# A nanobody against a Sphingomonadaceae cyclophilin-like domain

A tryptophan follows a proline in a surface loop of this target, a cyclophilin-like domain-containing protein from Sphingomonadaceae. Around it lie strand tyrosines, acidic residues and a histidine-bearing loop, which together formed the site for a 123-residue nanobody. Every structure and outcome described here was computed, and none was measured.

Target sequence: MMTVEIVSGSRSWTVQMNDGPAARDFLAQLPLTLILKDYGGNEKIADLPHPLTRESAPEAVTPQAGDVAFYAPWGNLAIFYRDGHHSPGLIRLGQLRGDAAKFAGTEPLSVTIRRAERSE

Starting nanobody: QVQLQESGGGLVQAGGSLRLTCALSERITSRIALGWFRQPPGKEREFVASLVWNTGWTHYTDSVKGRFTISRDNAENTLYLQMNSLKTEDTAVYYCAANARYLMEDPELYDYWGQGTQVTVSS

Predicted complex (target, then binder):
């Protein structure tokens, strides 16, 4: 089971990645430095440098709080801290561990996203 | 802001074809999704197809897949809906709509609307 960390200063979030082809493509692009911007009061978004495969992806997803997803039509990562609307072209990549509401706020968030490191 | 004007509707027999045109008042230089909706007689407005202008990504309701094609012409600043193999169930007023962000099926999430063009499919 692969996990990813999202880090902004002293704040961090852990994402439990699913095992799908798009999630594997996302992991292959890490580490990433992104500026996450609020959209619609329910998610934070940033463009990814490379698109993710749509192999085996459903046509649409209705996102829930905690979902970490990729929106194929525009090529952006989307991190939901509240439920969103039914979205054709959205591909779920993983889920935030813990309370997704901690991701809320109108301020842009500068993050580093990386694979979780092994502890010694 | 963006003004939308549909044309190309009319009366056509079942099995026939029509091409709807949606003229946009401004060139699109940013991310924007556009869609076609329709309102059958006595029913609520329903989703037909959508397109992301800058990437060309498309989405269709199931009942029109394989029969309708949404497309755009960047040089003409125009959205199209090519409707083939028309059925009497396709009779409706057809609307062009624009959204600033994601492709959406819900008409309440679109900010700008045209005035509509009537399509009538006779048996």
């Amino acid at each position: 089971m692969m996990t990813v960390e999202i880090v902004s200063g002293s704040r961090s979030w852990t994402v439990q990645m699913n095992d799908g082809p798009a999630a594997r493509d996302f992991l292959a692009q890490l580490p990433l430095t992104l500026i996450l911007k609020d959209y619609g009061g329910n998610e934070k978004i940033a463009d990814l440098p490379h698109p993710l495969t749509r192999e085996s992806a459903p046509e649409a997803v209705t996102p829930q709080a905690g979902d970490v997803a990729f929106y194929a039509p525009w090529g952006n990562l989307a991190i939901f801290y509240r439920d969103g609307h039914h979205s054709p072209g959205l591909i779920r990549l993983g889920q935030l561990r813990g309370d997704a509401a901690k991701f809320a706020g109108t301020e842009p968030l500068s993050v580093t996203i990386r694979r979780a490191e092994r502890s010694e | 802001q963006v003004q939308l004007q549909e044309s190309g509707g009319g009366l056509v027999q079942a099995g026939g074809s029509l091409r709807l045109t949606c003229a946009l008042s401004e060139r699109i230089t940013s991310r924007i999704a556009l869609g076609w909706f329709r309102q059958p007689p006595g029913k609520e407005r329903e989703f037909v197809a959508s397109l992301v202008w800058n990437t060309g990504w498309t989405h269709y309701t199931d009942s029109v897949k394989g029969r309708f094609t949404i497309s755009r012409d960047n040089a003409e600043n125009t959205l199209y809906l090519q409707m083939n193999s028309l059925k009497t169930e396709d009779t409706a007023v057809y609307y062009c709509a624009a959204n600033a962000r994601y492709l959406m099926e819900d008409p309440e999430l679109y900010d700008y609307w045209g005035q509509g063009t009537q399509v009538t499919v006779s048996s």

Residues are numbered sequentially along each chain, without an antibody numbering scheme. In the starting model, the nanobody's R31 in CDR1 rested on that tryptophan, target W74, and formed a salt bridge with target D47. CDR2 covered target R54, E59 and P73, while CDR3 reached from target Y39 to H85. Each candidate was built from, and compared with, the best design so far, called the parent sequence.

## The aromatic patch and its rim

The first candidate, A100V+Y102M in CDR3, ranked worse than the parent sequence. Binder A100 had made no steady contact, whereas Y102 had lain against target Y39, E43, Y71 and W74 and hydrogen-bonded to E43. Methionine lacks both ring and hydroxyl, which may explain why no reliable binding arrangement emerged, although the valine could have contributed.

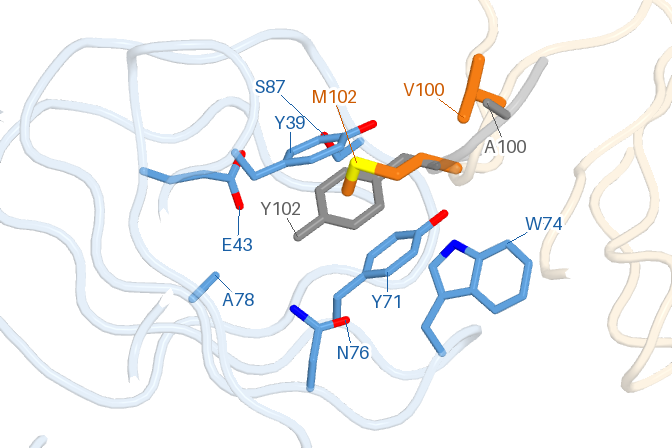
A100V+Y102M beside target Y39, E43, Y71 and W74, with old side chains gray, new ones orange and target residues blue. These views use one predicted model apiece and draw its polar contacts as dashes; the text counts only contacts that most of the models share.

W57F+L103M ranked better and became the parent sequence. In CDR2, the smaller ring of F57 still met target R54 and P73 and added A72. In CDR3, M103 kept its backbone hydrogen bond to target Y71 and its contact with P73, while also reaching P88. A flexible nonpolar chain plausibly suited these prolines, but the gain belonged to the pair of changes.

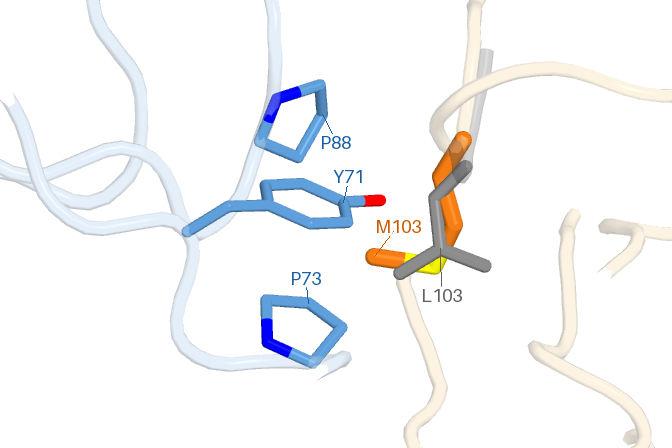
L103M with target Y71, P73 and P88.

With R31N+Y102M, the design ranked far worse, and its placement became uncertain. Asparagine could not reproduce the binder arginine's salt bridge to target D47. Methionine also gave up the tyrosine's hydrogen bonds, which now involved target N76 as well as E43.

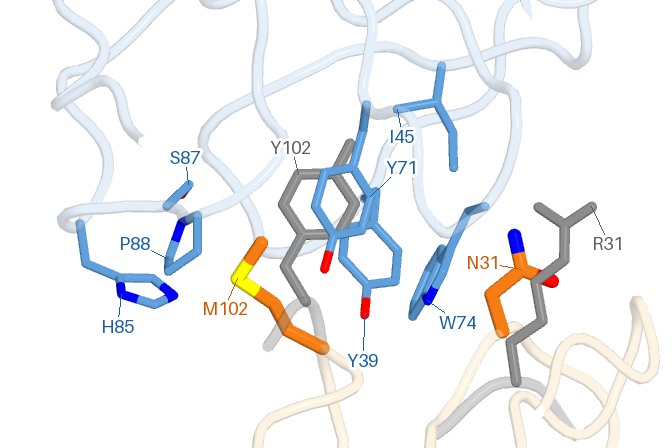
R31N+Y102M near target Y39, I45, Y71 and W74.

V52S+T55Y+R101K also ranked far worse. In the parent sequence, binder V52 touched target P73, T55 hydrogen-bonded to that proline's backbone, and R101 lay along target Y39 and G40. The candidate could not be placed confidently. Lysine preserved the charge, so lost nonpolar contact or crowding by tyrosine in CDR2 seemed likelier causes.

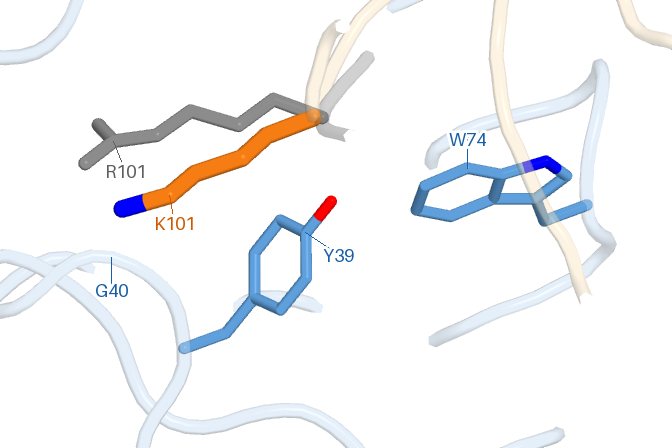
R101K, laid onto the earlier design's pose, near target Y39, G40 and W74.

## Contacts across the CDR loops

The combination R31G+Y102D+L109W ranked far worse and gave no dependable model of the complex. Glycine removed the side chain that paired with target D47, and tryptophan enlarged the CDR3 leucine resting on target H85. Aspartate put a negative charge where the binder's tyrosine had bonded to target E43, probably inviting repulsion.

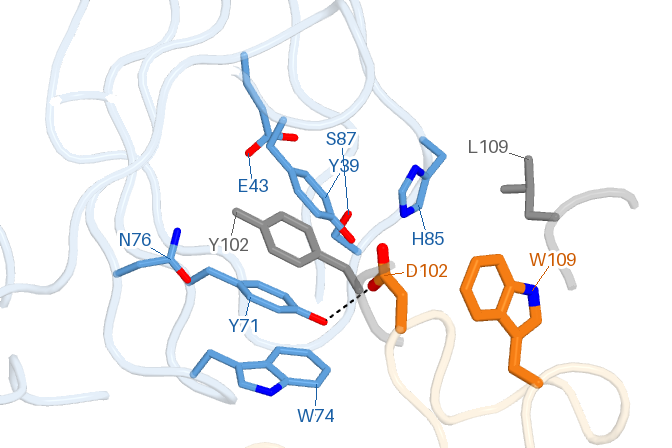
Y102D+L109W among target Y39, E43, Y71, W74 and H85.

F57P+Y102D+L109W likewise ranked far worse, again without a trustworthy pose. Binder R31 was intact this time, so its loss was not needed for such a decline. Proline, however, removed the ring covering target R54, A72 and P73 and may have distorted CDR2, leaving the two repeated changes unisolated.

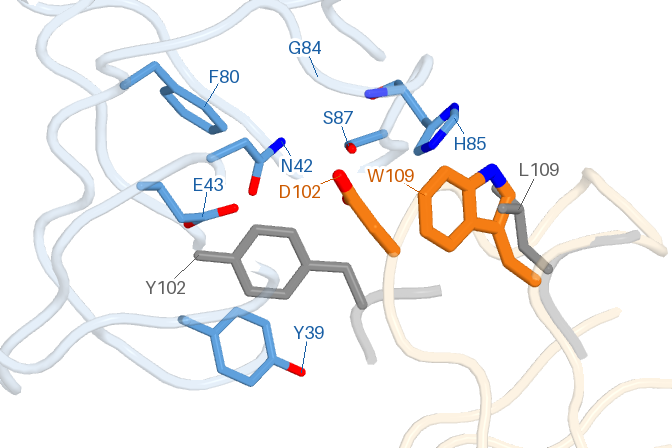
Y102D+L109W, laid onto the earlier design's pose, near target Y39, E43, F80 and H85.

Replacing two binder arginines, R31V+R101Y, produced a candidate that ranked far worse. Its position on the target was unresolved. Valine could not pair with target D47, and a rigid tyrosine may have fitted poorly where arginine had followed target Y39 and G40.

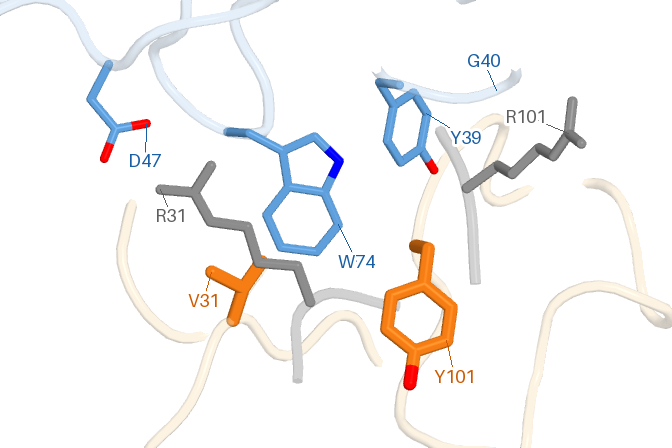
R31V+R101Y with target Y39, G40, D47 and W74.

A100G+M104F ranked better, and both changes were carried forward. Binder A100 had by then acquired a backbone hydrogen bond to target Y39, whereas glycine only grazed that residue. F104 lay against target H85, as methionine had. An aromatic ring may suit the flat histidine side chain, but the contacts alone did not explain the improvement.

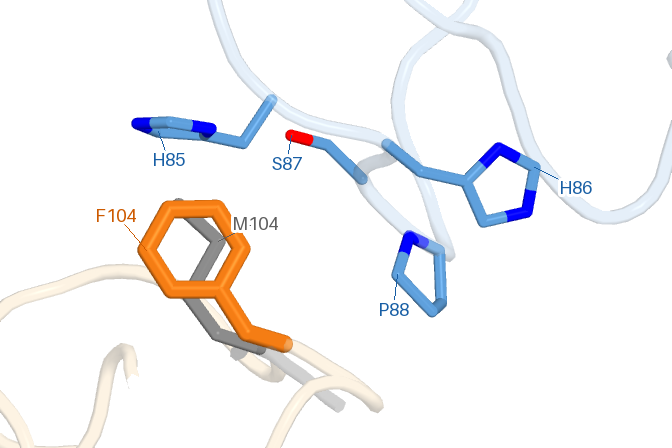
M104F beside target H85, H86, S87 and P88.

## The proline–tryptophan loop and its neighbors

The candidate carrying V52D+L109Y ranked far worse. Binder V52 had touched both target P73 and W74, but aspartate kept only P73. Y109 stayed on target H85 and added a hydrogen bond to it. Meanwhile, target Y39 gained a backbone hydrogen bond from binder Y102 and lost its packing with R101. The cost of placing a charge against nonpolar rings probably outweighed the new bonds.

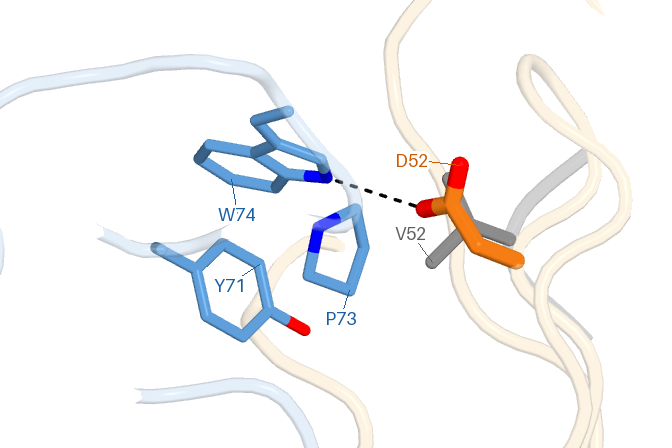
V52D near target Y71, P73 and W74.

T55V+F57W ranked worse. The restored binder tryptophan met the same target residues as phenylalanine: R54, A72 and P73. Valine resembles threonine in shape but has no hydroxyl, and it traded the hydrogen bond to the target P73 backbone for a faint contact. That lost bond was the clearest candidate explanation.

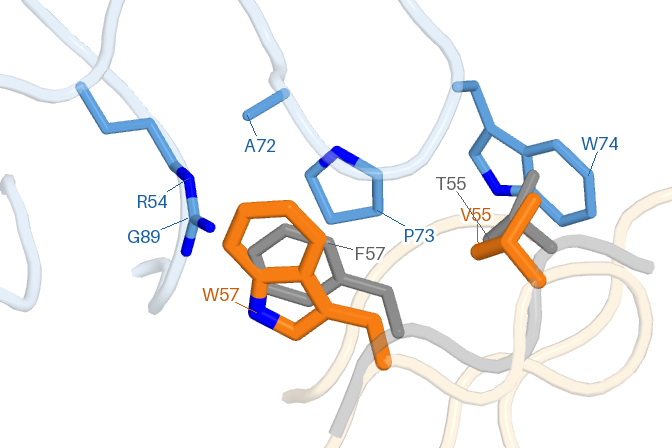
T55V+F57W with target R54, A72, P73 and W74.

N54D+F57G+L109Y ranked far worse, with no convincing placement of the nanobody. The changes put a charge on the CDR2 asparagine touching target W74, stripped away the ring over target R54, A72 and P73, and enlarged the side chain at target H85. Their effects could not be separated.

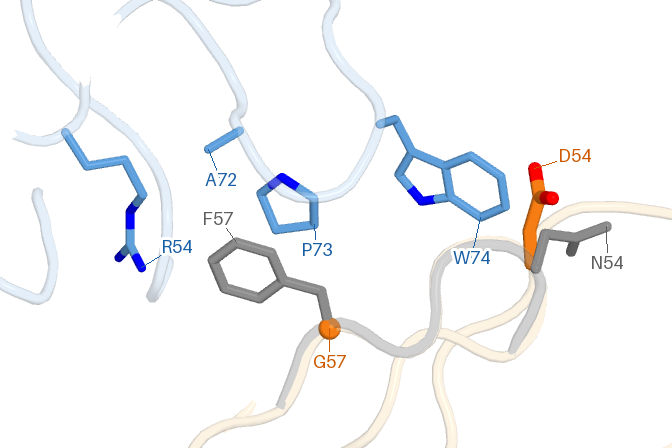
N54D+F57G, laid onto the earlier design's pose, near target R54, A72, P73 and W74.

## CDR3 between the tyrosine and the histidine loop

T55S+R101G+E105I ranked better and supplied the next parent sequence. Binder R101 had packed against target Y39, I45 and W74, with backbone hydrogen bonds to Y39, Y71 and W74 and another bond to N76. Glycine merely brushed Y39 and W74, so that network was evidently dispensable here. Possible compensation came from binder I105, which added target H86 to the glutamate's P88 contact, and from a new backbone hydrogen bond between binder R31 and target W74. S55 retained a hydroxyl and the bond to target P73.

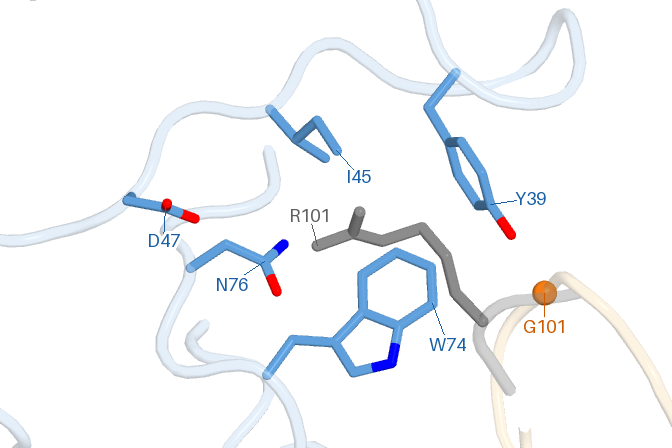
R101G beside target Y39, I45, D47, W74 and N76.

The double change G100D+G101D ranked better and was retained. Both binder glycines had only skimmed target Y39 and W74. D100 remained marginal, but D101 packed against target Y39 and hydrogen-bonded to it, while binder Y102 lost its packing there. A short hydrogen-bond acceptor appeared to suit this tyrosine, although neither aspartate was tested alone.

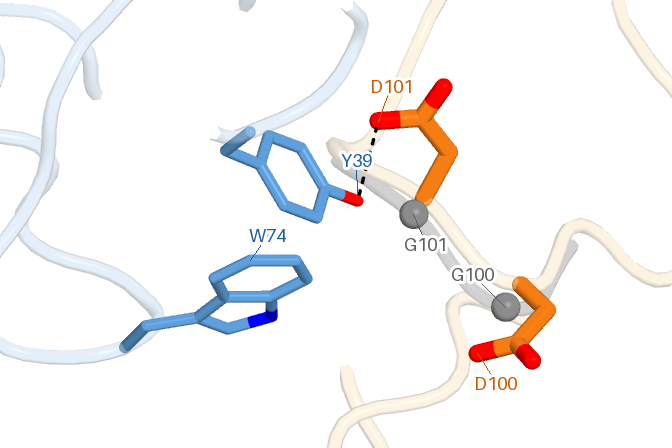
G100D+G101D with target Y39 and W74.

For H59G+L109E, the ranking was far worse. The binder's CDR2 histidine had rested on target E59 and P88, and glycine made no lasting contact. Nearby, binder F57 lost target P88 and gained A72. E109 still touched target H85, so the vacated histidine site offered the more visible explanation, though the added charge might also have mattered.

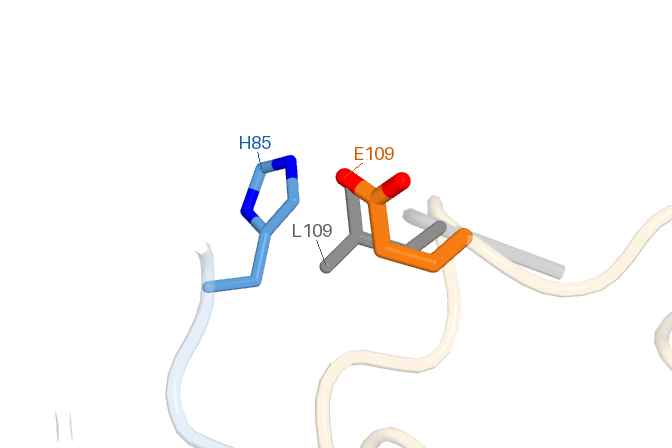
L109E beside target H85.

R31W+Y102M ranked far worse. Binder W31 stayed against target W74 but lost the backbone hydrogen bond to it and the salt bridge to D47. M102 lay against target Y39, Y71 and W74 without bonding to E43 or N76. Both changes preserved nonpolar contact, suggesting that packing could not replace these polar interactions.

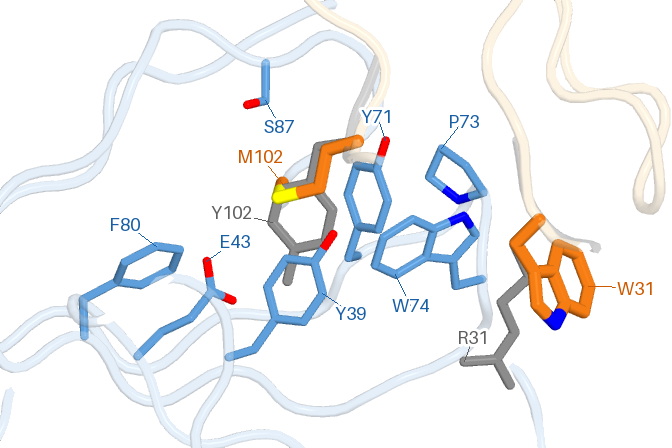
R31W+Y102M near target Y39, E43, Y71 and W74.

## What the site favored

The best design was the candidate that introduced G100D+G101D. Relative to the start, it carried T55S+W57F+A100D+R101D+L103M+M104F+E105I, ranked far better and had a confidently predicted interface.

Final nanobody: QVQLQESGGGLVQAGGSLRLTCALSERITSRIALGWFRQPPGKEREFVASLVWNSGFTHYTDSVKGRFTISRDNAENTLYLQMNSLKTEDTAVYYCAANDDYMFIDPELYDYWGQGTQVTVSS

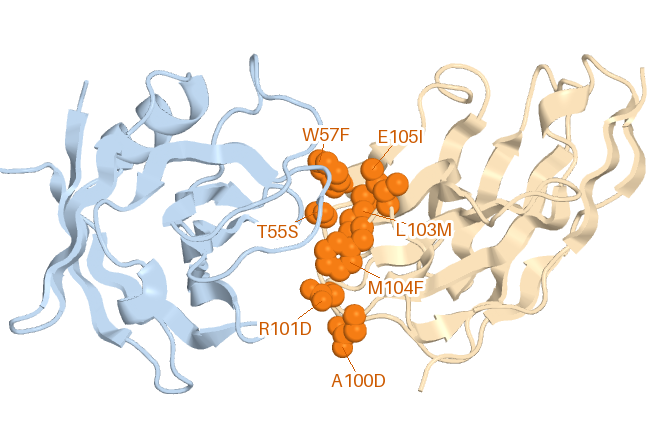
The whole final complex, with the target pale blue, the binder pale orange and side chains that differ from the start as orange spheres.

The predictions favored keeping binder R31, paired with target D47 and resting on W74, and binder Y102, whose ring met target Y71 and W74 while bonding to E43 and N76. Every candidate replacing either ranked worse, although always with accompanying changes.

In CDR2, they favored nonpolar V52 against target P73, a small hydroxyl at binder position 55 for that proline's backbone, and F57 across target R54, P73, P88 and G89. Binder H59 covered target E59 and P88, and framework K65 formed a salt bridge with E59, which also lay close to the like charge of binder D62.

In CDR3, the preferred design set aspartate 101 against target Y39, with nonpolar M103, F104, I105 and L109 along the target loop from H85 to P88. M103 also maintained the backbone bond to target Y71.

Within the combinations tried, the predictions argued against charge at binder positions 52 and 102, losing the hydroxyl at 55 or the rings at 57 and 59, and bulkier or acidic replacements for L109. They favored nonpolar cover for the target's prolines and histidines, together with well-placed polar partners around W74.